Nanobody design review: an SCP2 sterol-binding domain

A leucine on one of the target's helices is the most distinctive residue of this site, with side chains from the framework and every CDR of the starting nanobody gathered around it. The target is an SCP2 sterol-binding domain-containing protein from an Actinomycetes bacterium, and the sequence shown may be one domain of it. All structures and outcomes here are computed predictions, and none comes from an assay.

Target sequence: MLLERAQAVTPDSVEAFFEELASRGHEPLLRKATGSARFDVGDGKRTERWSVTIDKGDIRVSRKNAAADCVVRADKASFERAVVGDLNLMAAVLRGEVVVEGDPRLLVVIQRLFPRPSGRRPRRKSSGSARKPK

Starting nanobody (VHH, 121 residues): QVQLQESGGGLVQPGGSLRLSCAASGRTFSNAWMSWFRQAPGKEREFVAVAASSDGDTFYADSVQGRFTVSRDDAKNTVYLQMNSLKPEDTAVYYCAIAVFERGRPMLFYWGQGTQVTVSS

Computed backbone of the complex, before any changes:
Amino acid sequence: MLLERAQAVTPDSVEAFFEELASRGHEPLLRKATGSARFDVGDGKRTERWSVTIDKGDIRVSRKNAAADCVVRADKASFERAVVGDLNLMAAVLRGEVVVEGDPRLLVVIQRLFPRPSGRRPRRKSSGSARKPK
Amino acid sequence: QVQLQESGGGLVQPGGSLRLSCAASGRTFSNAWMSWFRQAPGKEREFVAVAASSDGDTFYADSVQGRFTVSRDDAKNTVYLQMNSLKPEDTAVYYCAIAVFERGRPMLFYWGQGTQVTVSS
Repeated sequence: MLLERAQAVTPDSVEAFFEELASRGHEPLLRKATGSARFDVGDGKRTERWSVTIDKGDIRVSRKNAAADCVVRADKASFERAVVGDLNLMAAVLRGEVVVEGDPRLLVVIQRLFPRPSGRRPRRKSSGSARKPK
Repeated sequence: QVQLQESGGGLVQPGGSLRLSCAASGRTFSNAWMSWFRQAPGKEREFVAVAASSDGDTFYADSVQGRFTVSRDDAKNTVYLQMNSLKPEDTAVYYCAIAVFERGRPMLFYWGQGTQVTVSS
């Protein structure tokens, strides 16, 4: 009996991050930003690619292997930590854990969309928001 | 020759403030991140803060968020670290580091010689 198909209910945090980003359409934090970044997320055998194009705050995400102004390469474990707020991507680049090619200024802008690591867990919107469990 | 010169370290009481400066010379750093690291005795060097541009694109380690502010002045080729509400665990040698990003080349890191910060109760 194959039960592997049932685990489709466990969300991939990297996929969830990019799907949420795509669903925004327009992001006011990025209203002065124009450019493209590609995130190459690998586990040592397979690379998943997420291409992000920003045009004055209008966000598009695709799975195409497209050329970009900035290419970010990270292993999946590291990127999973970043999208849940356990890793600052800028710090990871400075430690050599994440590799950046091209113009890193777009990564700086995009980093503002990642959850911030803190001594307290980041809160969602206060009214009606669920808290992240421990 | 690229040289990074830190200044502004010293002895301060808990709760006090210090402002570190790092003046860079020997090249222009237009496509660069200017950052601070620190190393306490017997510990590994750890990330503190980075200014990716003069326009306030900044990031901080959790342990200093809300207490430290990094800034830079590209005309002076200088990065600053304002340290407020200092704690004994902030005691370390503070190093500035500049990461330069060039197309088709590995990142280049330049490190300063360090300046001692001691927070003593």

Numbering is sequential along each chain and follows no antibody scheme. The leucine is target L94, which meets binder W33, F37, F47, V50 and F109. Target M90, A91, V93, P104 and V108, also in helices, extend this nonpolar surface. Each mutant is a change to the binder, built on the running best and compared with it, beginning with the starting design.

1. A52M/D57W/F101V alters CDR2 and CDR3. Binder A52 grazes target V108, D57 rests against that same valine, and F101 lies on target P104. The predicted effect on binding is strongly negative, and the starting design stays. The mutant cannot be placed reliably on the target, so its contacts are unknown. Extra bulk near target V108 and a smaller side chain over target P104 are both plausible causes, but they cannot be separated here.

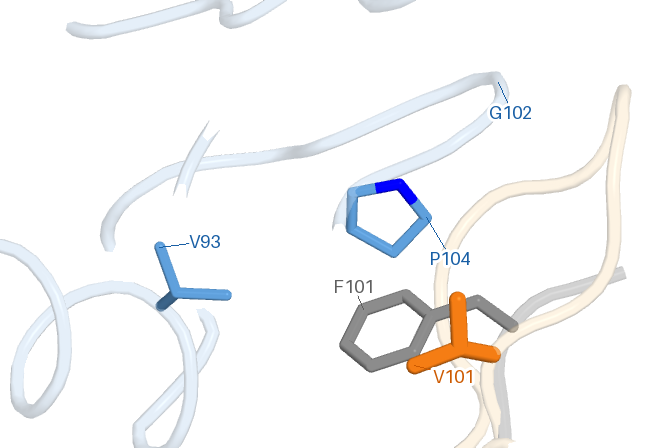
F101V with target V93, G102 and P104, showing the old side chain in gray, the new one in orange and target residues in blue. Each close-up shows one of several predicted models, with close polar atoms joined by dashes; the text follows the consensus of the predictions, so the two can differ.

2. V50Y replaces a CDR2 valine that touches target L94. The change is predicted to render the binder less potent, and it is dropped. No dependable bound structure emerges. A likely explanation is that the space beside the leucine suits a compact aliphatic group and has too little room for a tyrosine ring.

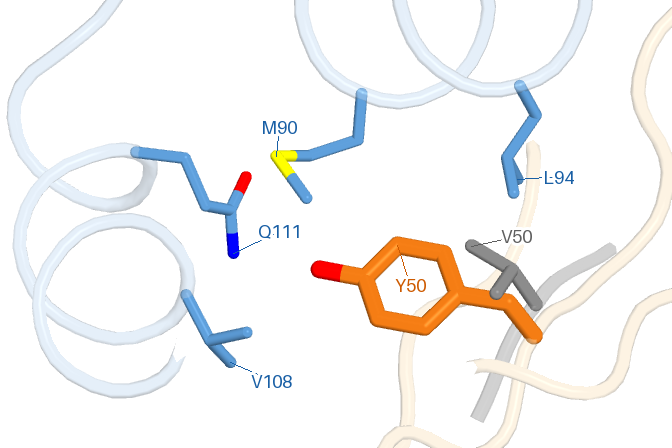
V50Y with target M90, L94, V108 and Q111.

3. F109R replaces the CDR3 phenylalanine that lies against target L94. Following this change, the binder is expected to bind less tightly, so the starting design remains the running best. The arginine's contacts are unknown because the modelled complex is uncertain. Its long, positively charged side chain may be costly to hold beside a nonpolar residue.

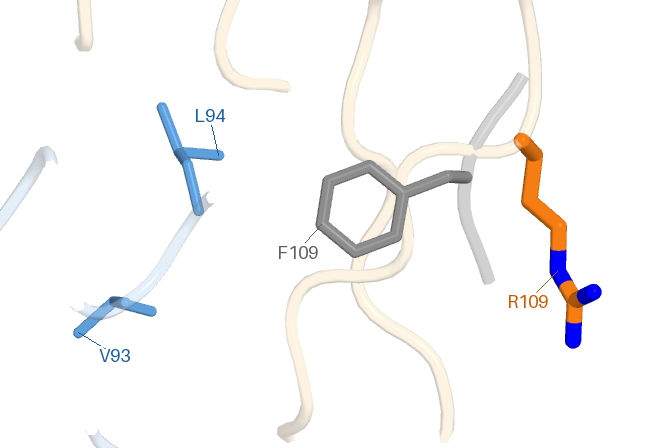
F109R with target V93 and L94.

4. S35Y/A52S/T58K changes residues that make only glancing contact: S35 in CDR1 with target L94, and A52 and T58 in CDR2 with target V108 and R112, respectively. The likely effect, as modelled, is much weaker binding, and none of the changes is kept. The mutant finds no convincing orientation. Tyrosine could crowd the target leucine and lysine could repel the target arginine, but the loss cannot be assigned to any one change.

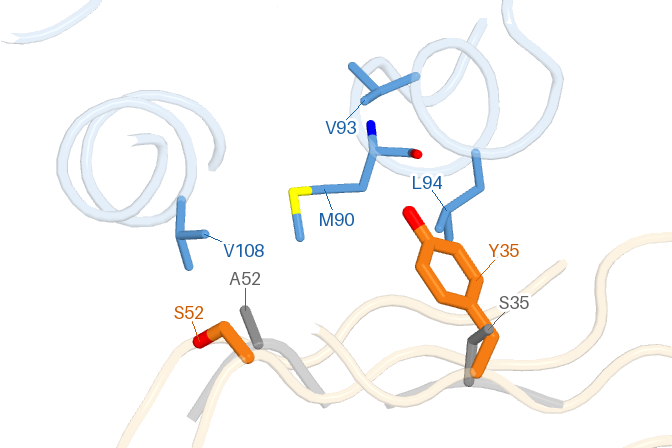
S35Y and A52S with target M90, V93, L94 and V108.

5. W33E replaces the CDR1 tryptophan that spans target M90, L94, P104 and V108. This mutant is predicted to bind far less strongly than the running best and is discarded. There is no trustworthy complex to inspect. The probable cause is that glutamate cannot cover the broad nonpolar patch under the indole ring, and burying its charge there would mean stripping away water.

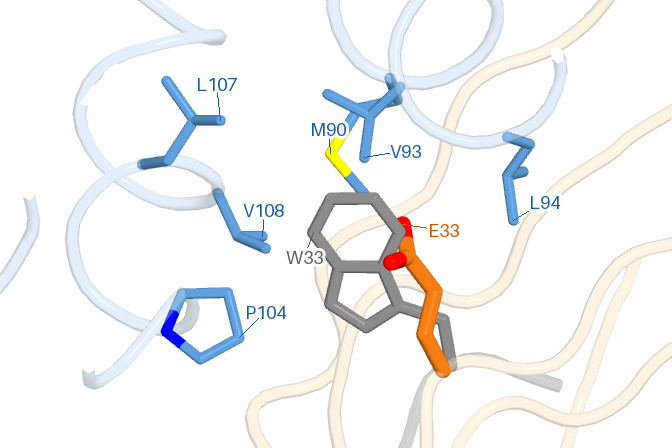
W33E with target M90, V93, L94, P104, L107 and V108.

6. F59I replaces a CDR2 ring that contacts target M90, V108 and Q111. With this change, predicted affinity stays about where it is, and F59 is retained. Isoleucine still reaches target M90 and Q111 but no longer V108. This suggests that a smaller hydrophobic side chain can do most of the job and that aromaticity is not essential here.

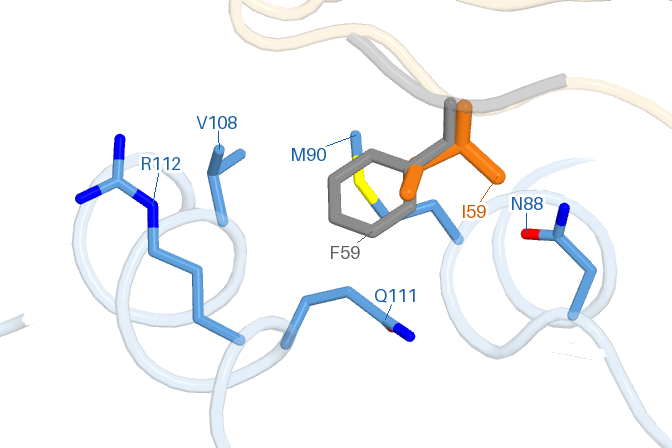
F59I with target N88, M90, V108, Q111 and R112.

7. F109Q puts a neutral amide in place of the CDR3 ring that leans on target L94. The computed effect on binding is positive, and this mutant becomes the running best. Q109 forms a hydrogen bond to the backbone of target L94. The position seems to reward an uncharged polar partner for that backbone: phenylalanine cannot supply the bond, and arginine brings extra length and a charge along with its donor groups.

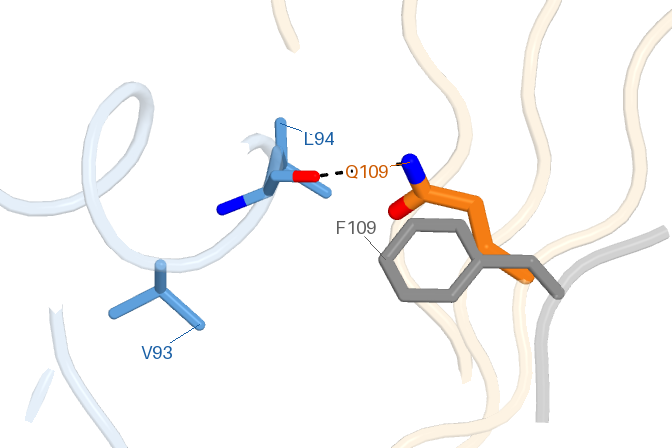
F109Q with target V93 and L94.

8. T28S trims a CDR1 residue that has no lasting contact with the target. In the prediction it renders the binder neither more nor less potent, and it is not adopted. S28 also stays clear of the target, although the binder shifts and its M107 loses the contact with target L94 seen in the running best. A conservative change away from the interface probably has little to act on.

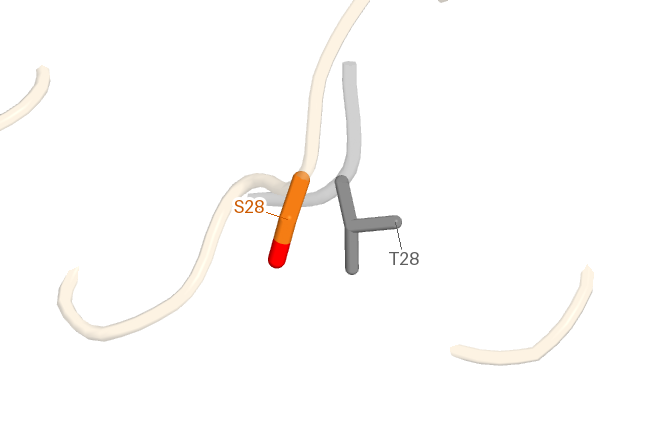
T28S, with the old binder laid onto the new pose and no target residue close enough to draw.

9. A52F enlarges a CDR2 alanine that, in the running best, sits against target V108. Following this change, the binder is predicted to hold the target less tightly, so alanine stays. F52 reaches target M90 as well as V108, but the binder moves, pulling its V50 off target M90 and its D57 off target V108. The ring appears too large for the space, making its own contacts at its neighbours' expense.

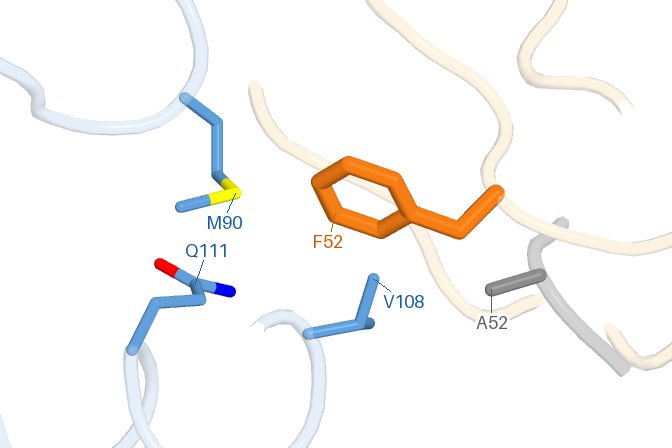
A52F with target M90, V108 and Q111.

10. S30Q lengthens a CDR1 serine that does not steadily touch the target. The expected effect is that binding gets neither stronger nor weaker, and the running best is unchanged. The binder settles differently, but glutamine finds no regular partner either. The position probably lies outside the binding surface, where either polar side chain is acceptable.

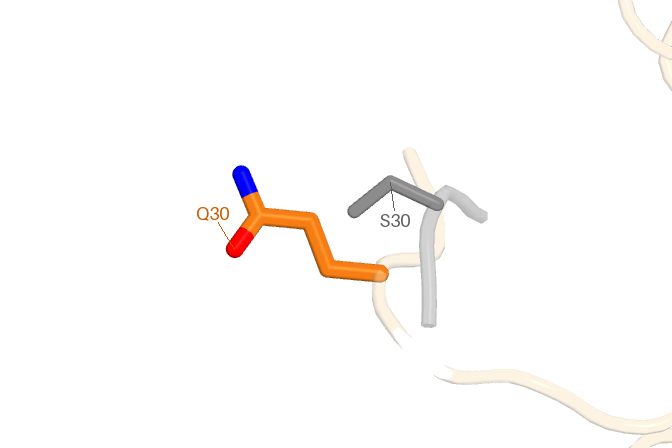
S30Q, with the old binder laid onto the new pose and no target residue near enough to show.

11. S35W/D57K/F59D alters CDR1 and CDR2. In the running best, S35 brushes target L94, D57 touches target V108 and forms a salt bridge with target R112, and F59 covers target M90, V108, Q111 and R112. The mutant is computed to bind far less strongly and is set aside. Its position on the target is unresolved. Tryptophan may crowd the leucine, lysine reverses the charge facing the arginine, and aspartate removes hydrophobic cover, so any of them could contribute.

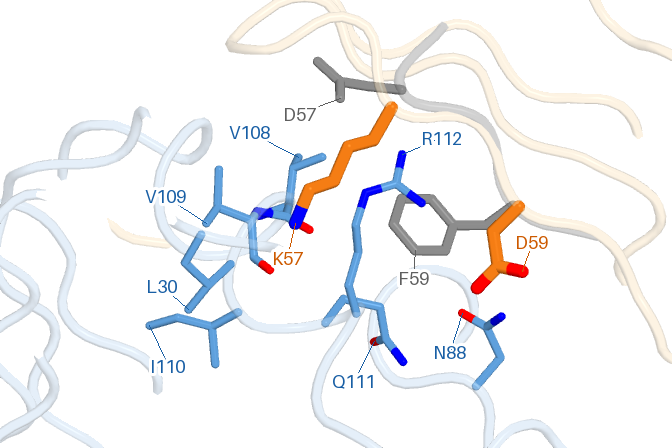
F59D and D57K with nearby target residues, including N88, V108, Q111 and R112.

12. M107W replaces a CDR3 methionine nestled against target V93 and L94. With this change, affinity is predicted to decrease, and methionine is kept. Tryptophan holds on to target V93 and reaches V100 and P104, but leaves L94. Meanwhile binder F101 loses its own contacts with target V93 and V100. The two rings seem to compete for a surface that the slender, flexible methionine can share.

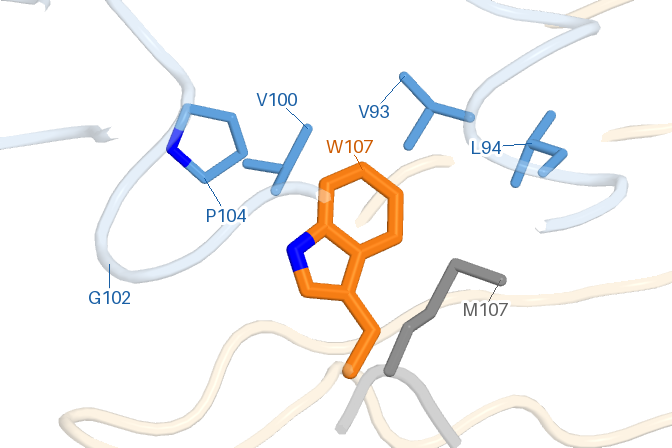
M107W with target V93, L94, V100, G102 and P104.

13. T28S/A52V/S53N combines a CDR1 change with two in CDR2. Of the old residues, only A52 has a steady contact, with target V108. The predicted effect on binding is positive, and all three changes join F109Q in the running best. V52 stays on target V108, while S28 and N53 have no steady partners. Binder F37 gains contact with target R95, and binder M107 forms a backbone-to-backbone hydrogen bond with V100 in a target strand. Binder V50 and D57 let go of target M90 and V108, respectively. Valine may fill the space at position 52 better than alanine without the bulk of phenylalanine. However, although T28S alone is neutral, no mutant separates A52V from S53N.

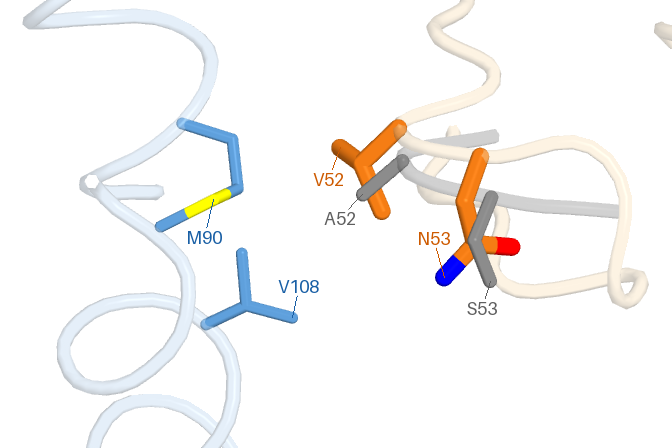
A52V and S53N with target M90 and V108.

14. Q109F restores the original CDR3 ring in place of a glutamine that both touches target L94 and hydrogen-bonds to its backbone. The reversion is predicted to render the binder less potent, so Q109 stays. Phenylalanine keeps the nonpolar contact and loses the hydrogen bond. Together with mutant 7, this supports the inference that the bond is worth more here than the ring.

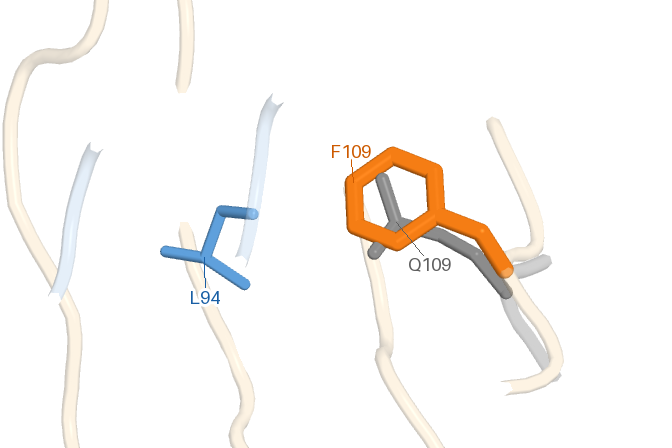
Q109F with target L94.

15. F59S/F101L/R105D alters CDR2 and CDR3. Binder F59 contacts target M90, V108 and Q111, F101 covers target V93, V100 and P104, and R105 skims target V100 and E101. Following these changes, the binder is expected to bind far less tightly, and none is carried forward. S59 hydrogen-bonds to target N88 and Q111 and still touches M90, L101 retains only target V93, and D105 has no steady partner. The binder shifts, returning its V50 to target M90 and its D57 to target V108. At the same time, binder W33 loses target V108, F37 loses target R95, and M107 loses its backbone bond to target V100. The new hydrogen bonds apparently fail to repay the lost aromatic packing, though no single change can be blamed.

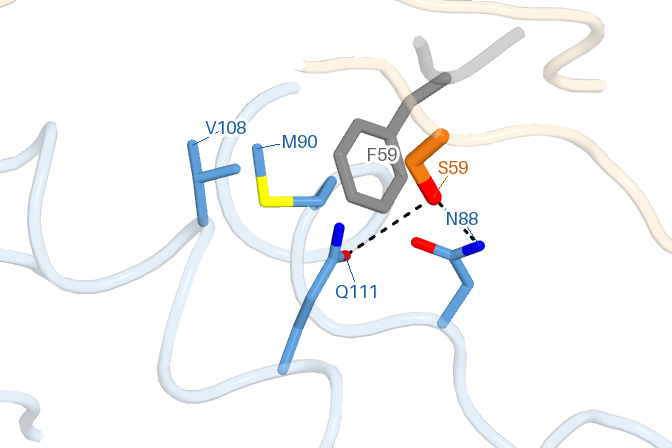
F59S with target N88, M90, V108 and Q111.

16. R105A removes the long CDR3 side chain at a position only lightly in touch with target V100 and E101. The modelled effect is that binding gets neither stronger nor weaker, and R105 is retained. A105 makes a main-chain hydrogen bond with the backbone of target G102. Either the arginine contributes little, despite the nearby glutamate, or the new bond offsets its loss.

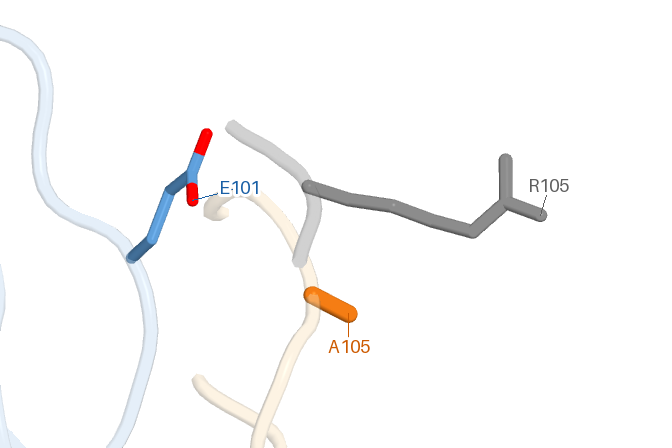
R105A with target E101.

17. G104P replaces a CDR3 glycine that has no persistent target contact. This mutant is predicted to bind more strongly than the running best and takes its place. The new proline only grazes target E101, but the binder shifts, bringing its F37 onto target A91, R103 onto target G102 and M107 onto target V99. The salt bridge from binder D57 to target R112 is lost, as is the contact of binder F59 with target Q111. Proline's own contact does not explain the gain. It may instead restrict CDR3 to a shape that fits along the target strand.

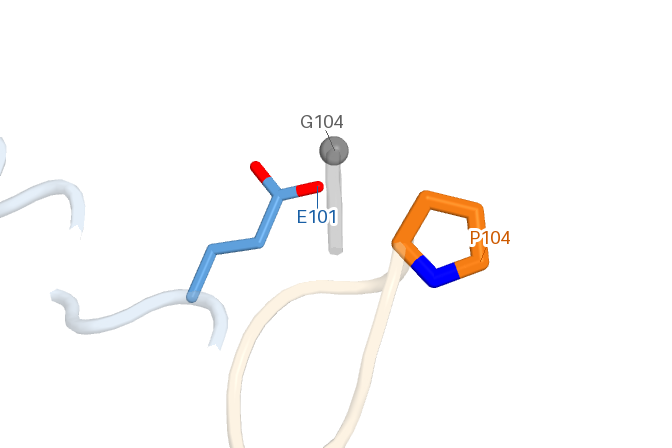
G104P with target E101.

The best design overall is mutant 17, which carries T28S/A52V/S53N/G104P/F109Q. It is predicted to bind far better than the starting design, and its interface is modelled with confidence.

Final sequence: QVQLQESGGGLVQPGGSLRLSCAASGRSFSNAWMSWFRQAPGKEREFVAVAVNSDGDTFYADSVQGRFTVSRDDAKNTVYLQMNSLKPEDTAVYYCAIAVFERPRPMLQYWGQGTQVTVSS

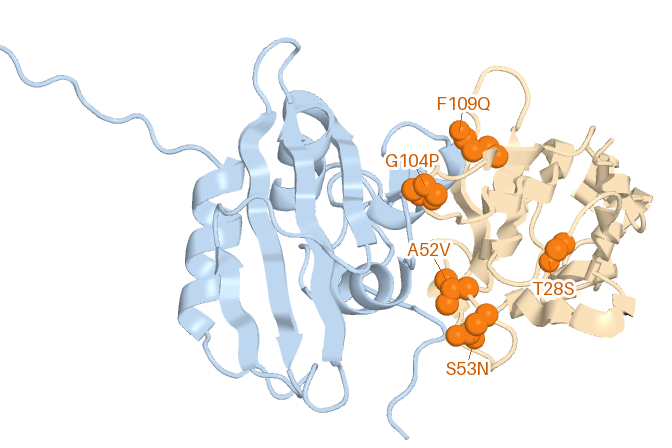
The final complex, with the target in pale blue, the binder in pale orange and the side chains that differ from the start as orange spheres.

The predictions favor a close-fitting hydrophobic surface around target L94 and its helical neighbours. Binder W33 supplies a broad ring across target M90, V93, L94, P104 and V108, and a compact V50 sits beside the leucine. Small S35 and the framework rings F37 and F47 complete the enclosure, though none of these is tested alone. Near target M90 and V108, position 59 accepts phenylalanine or isoleucine, and position 52 appears to suit a small aliphatic residue such as valine. In CDR3, aromatic F101 and flexible M107 share the surface of target V93 and V100.

Around that core, the predictions favor hydrogen bonds to the target backbone. In the final design, neutral Q109 bonds to the backbone of target L94 and R95, while the main chain of binder E102 and M107 pairs with target G102 and V100, in a loop probably steadied by proline at binder position 104. Salt bridges are less clearly needed: binder D62 pairs with target R116, but the design improves even as D57 loses target R112. Binder positions 28, 30 and 105 tolerate the single changes tried. The changes to avoid, on these predictions, are large rings at binder positions 50, 52 and 107, charged replacements like W33E and F109R, and combinations that strip hydrophobic cover from positions 59 and 101 or add bulk at position 35.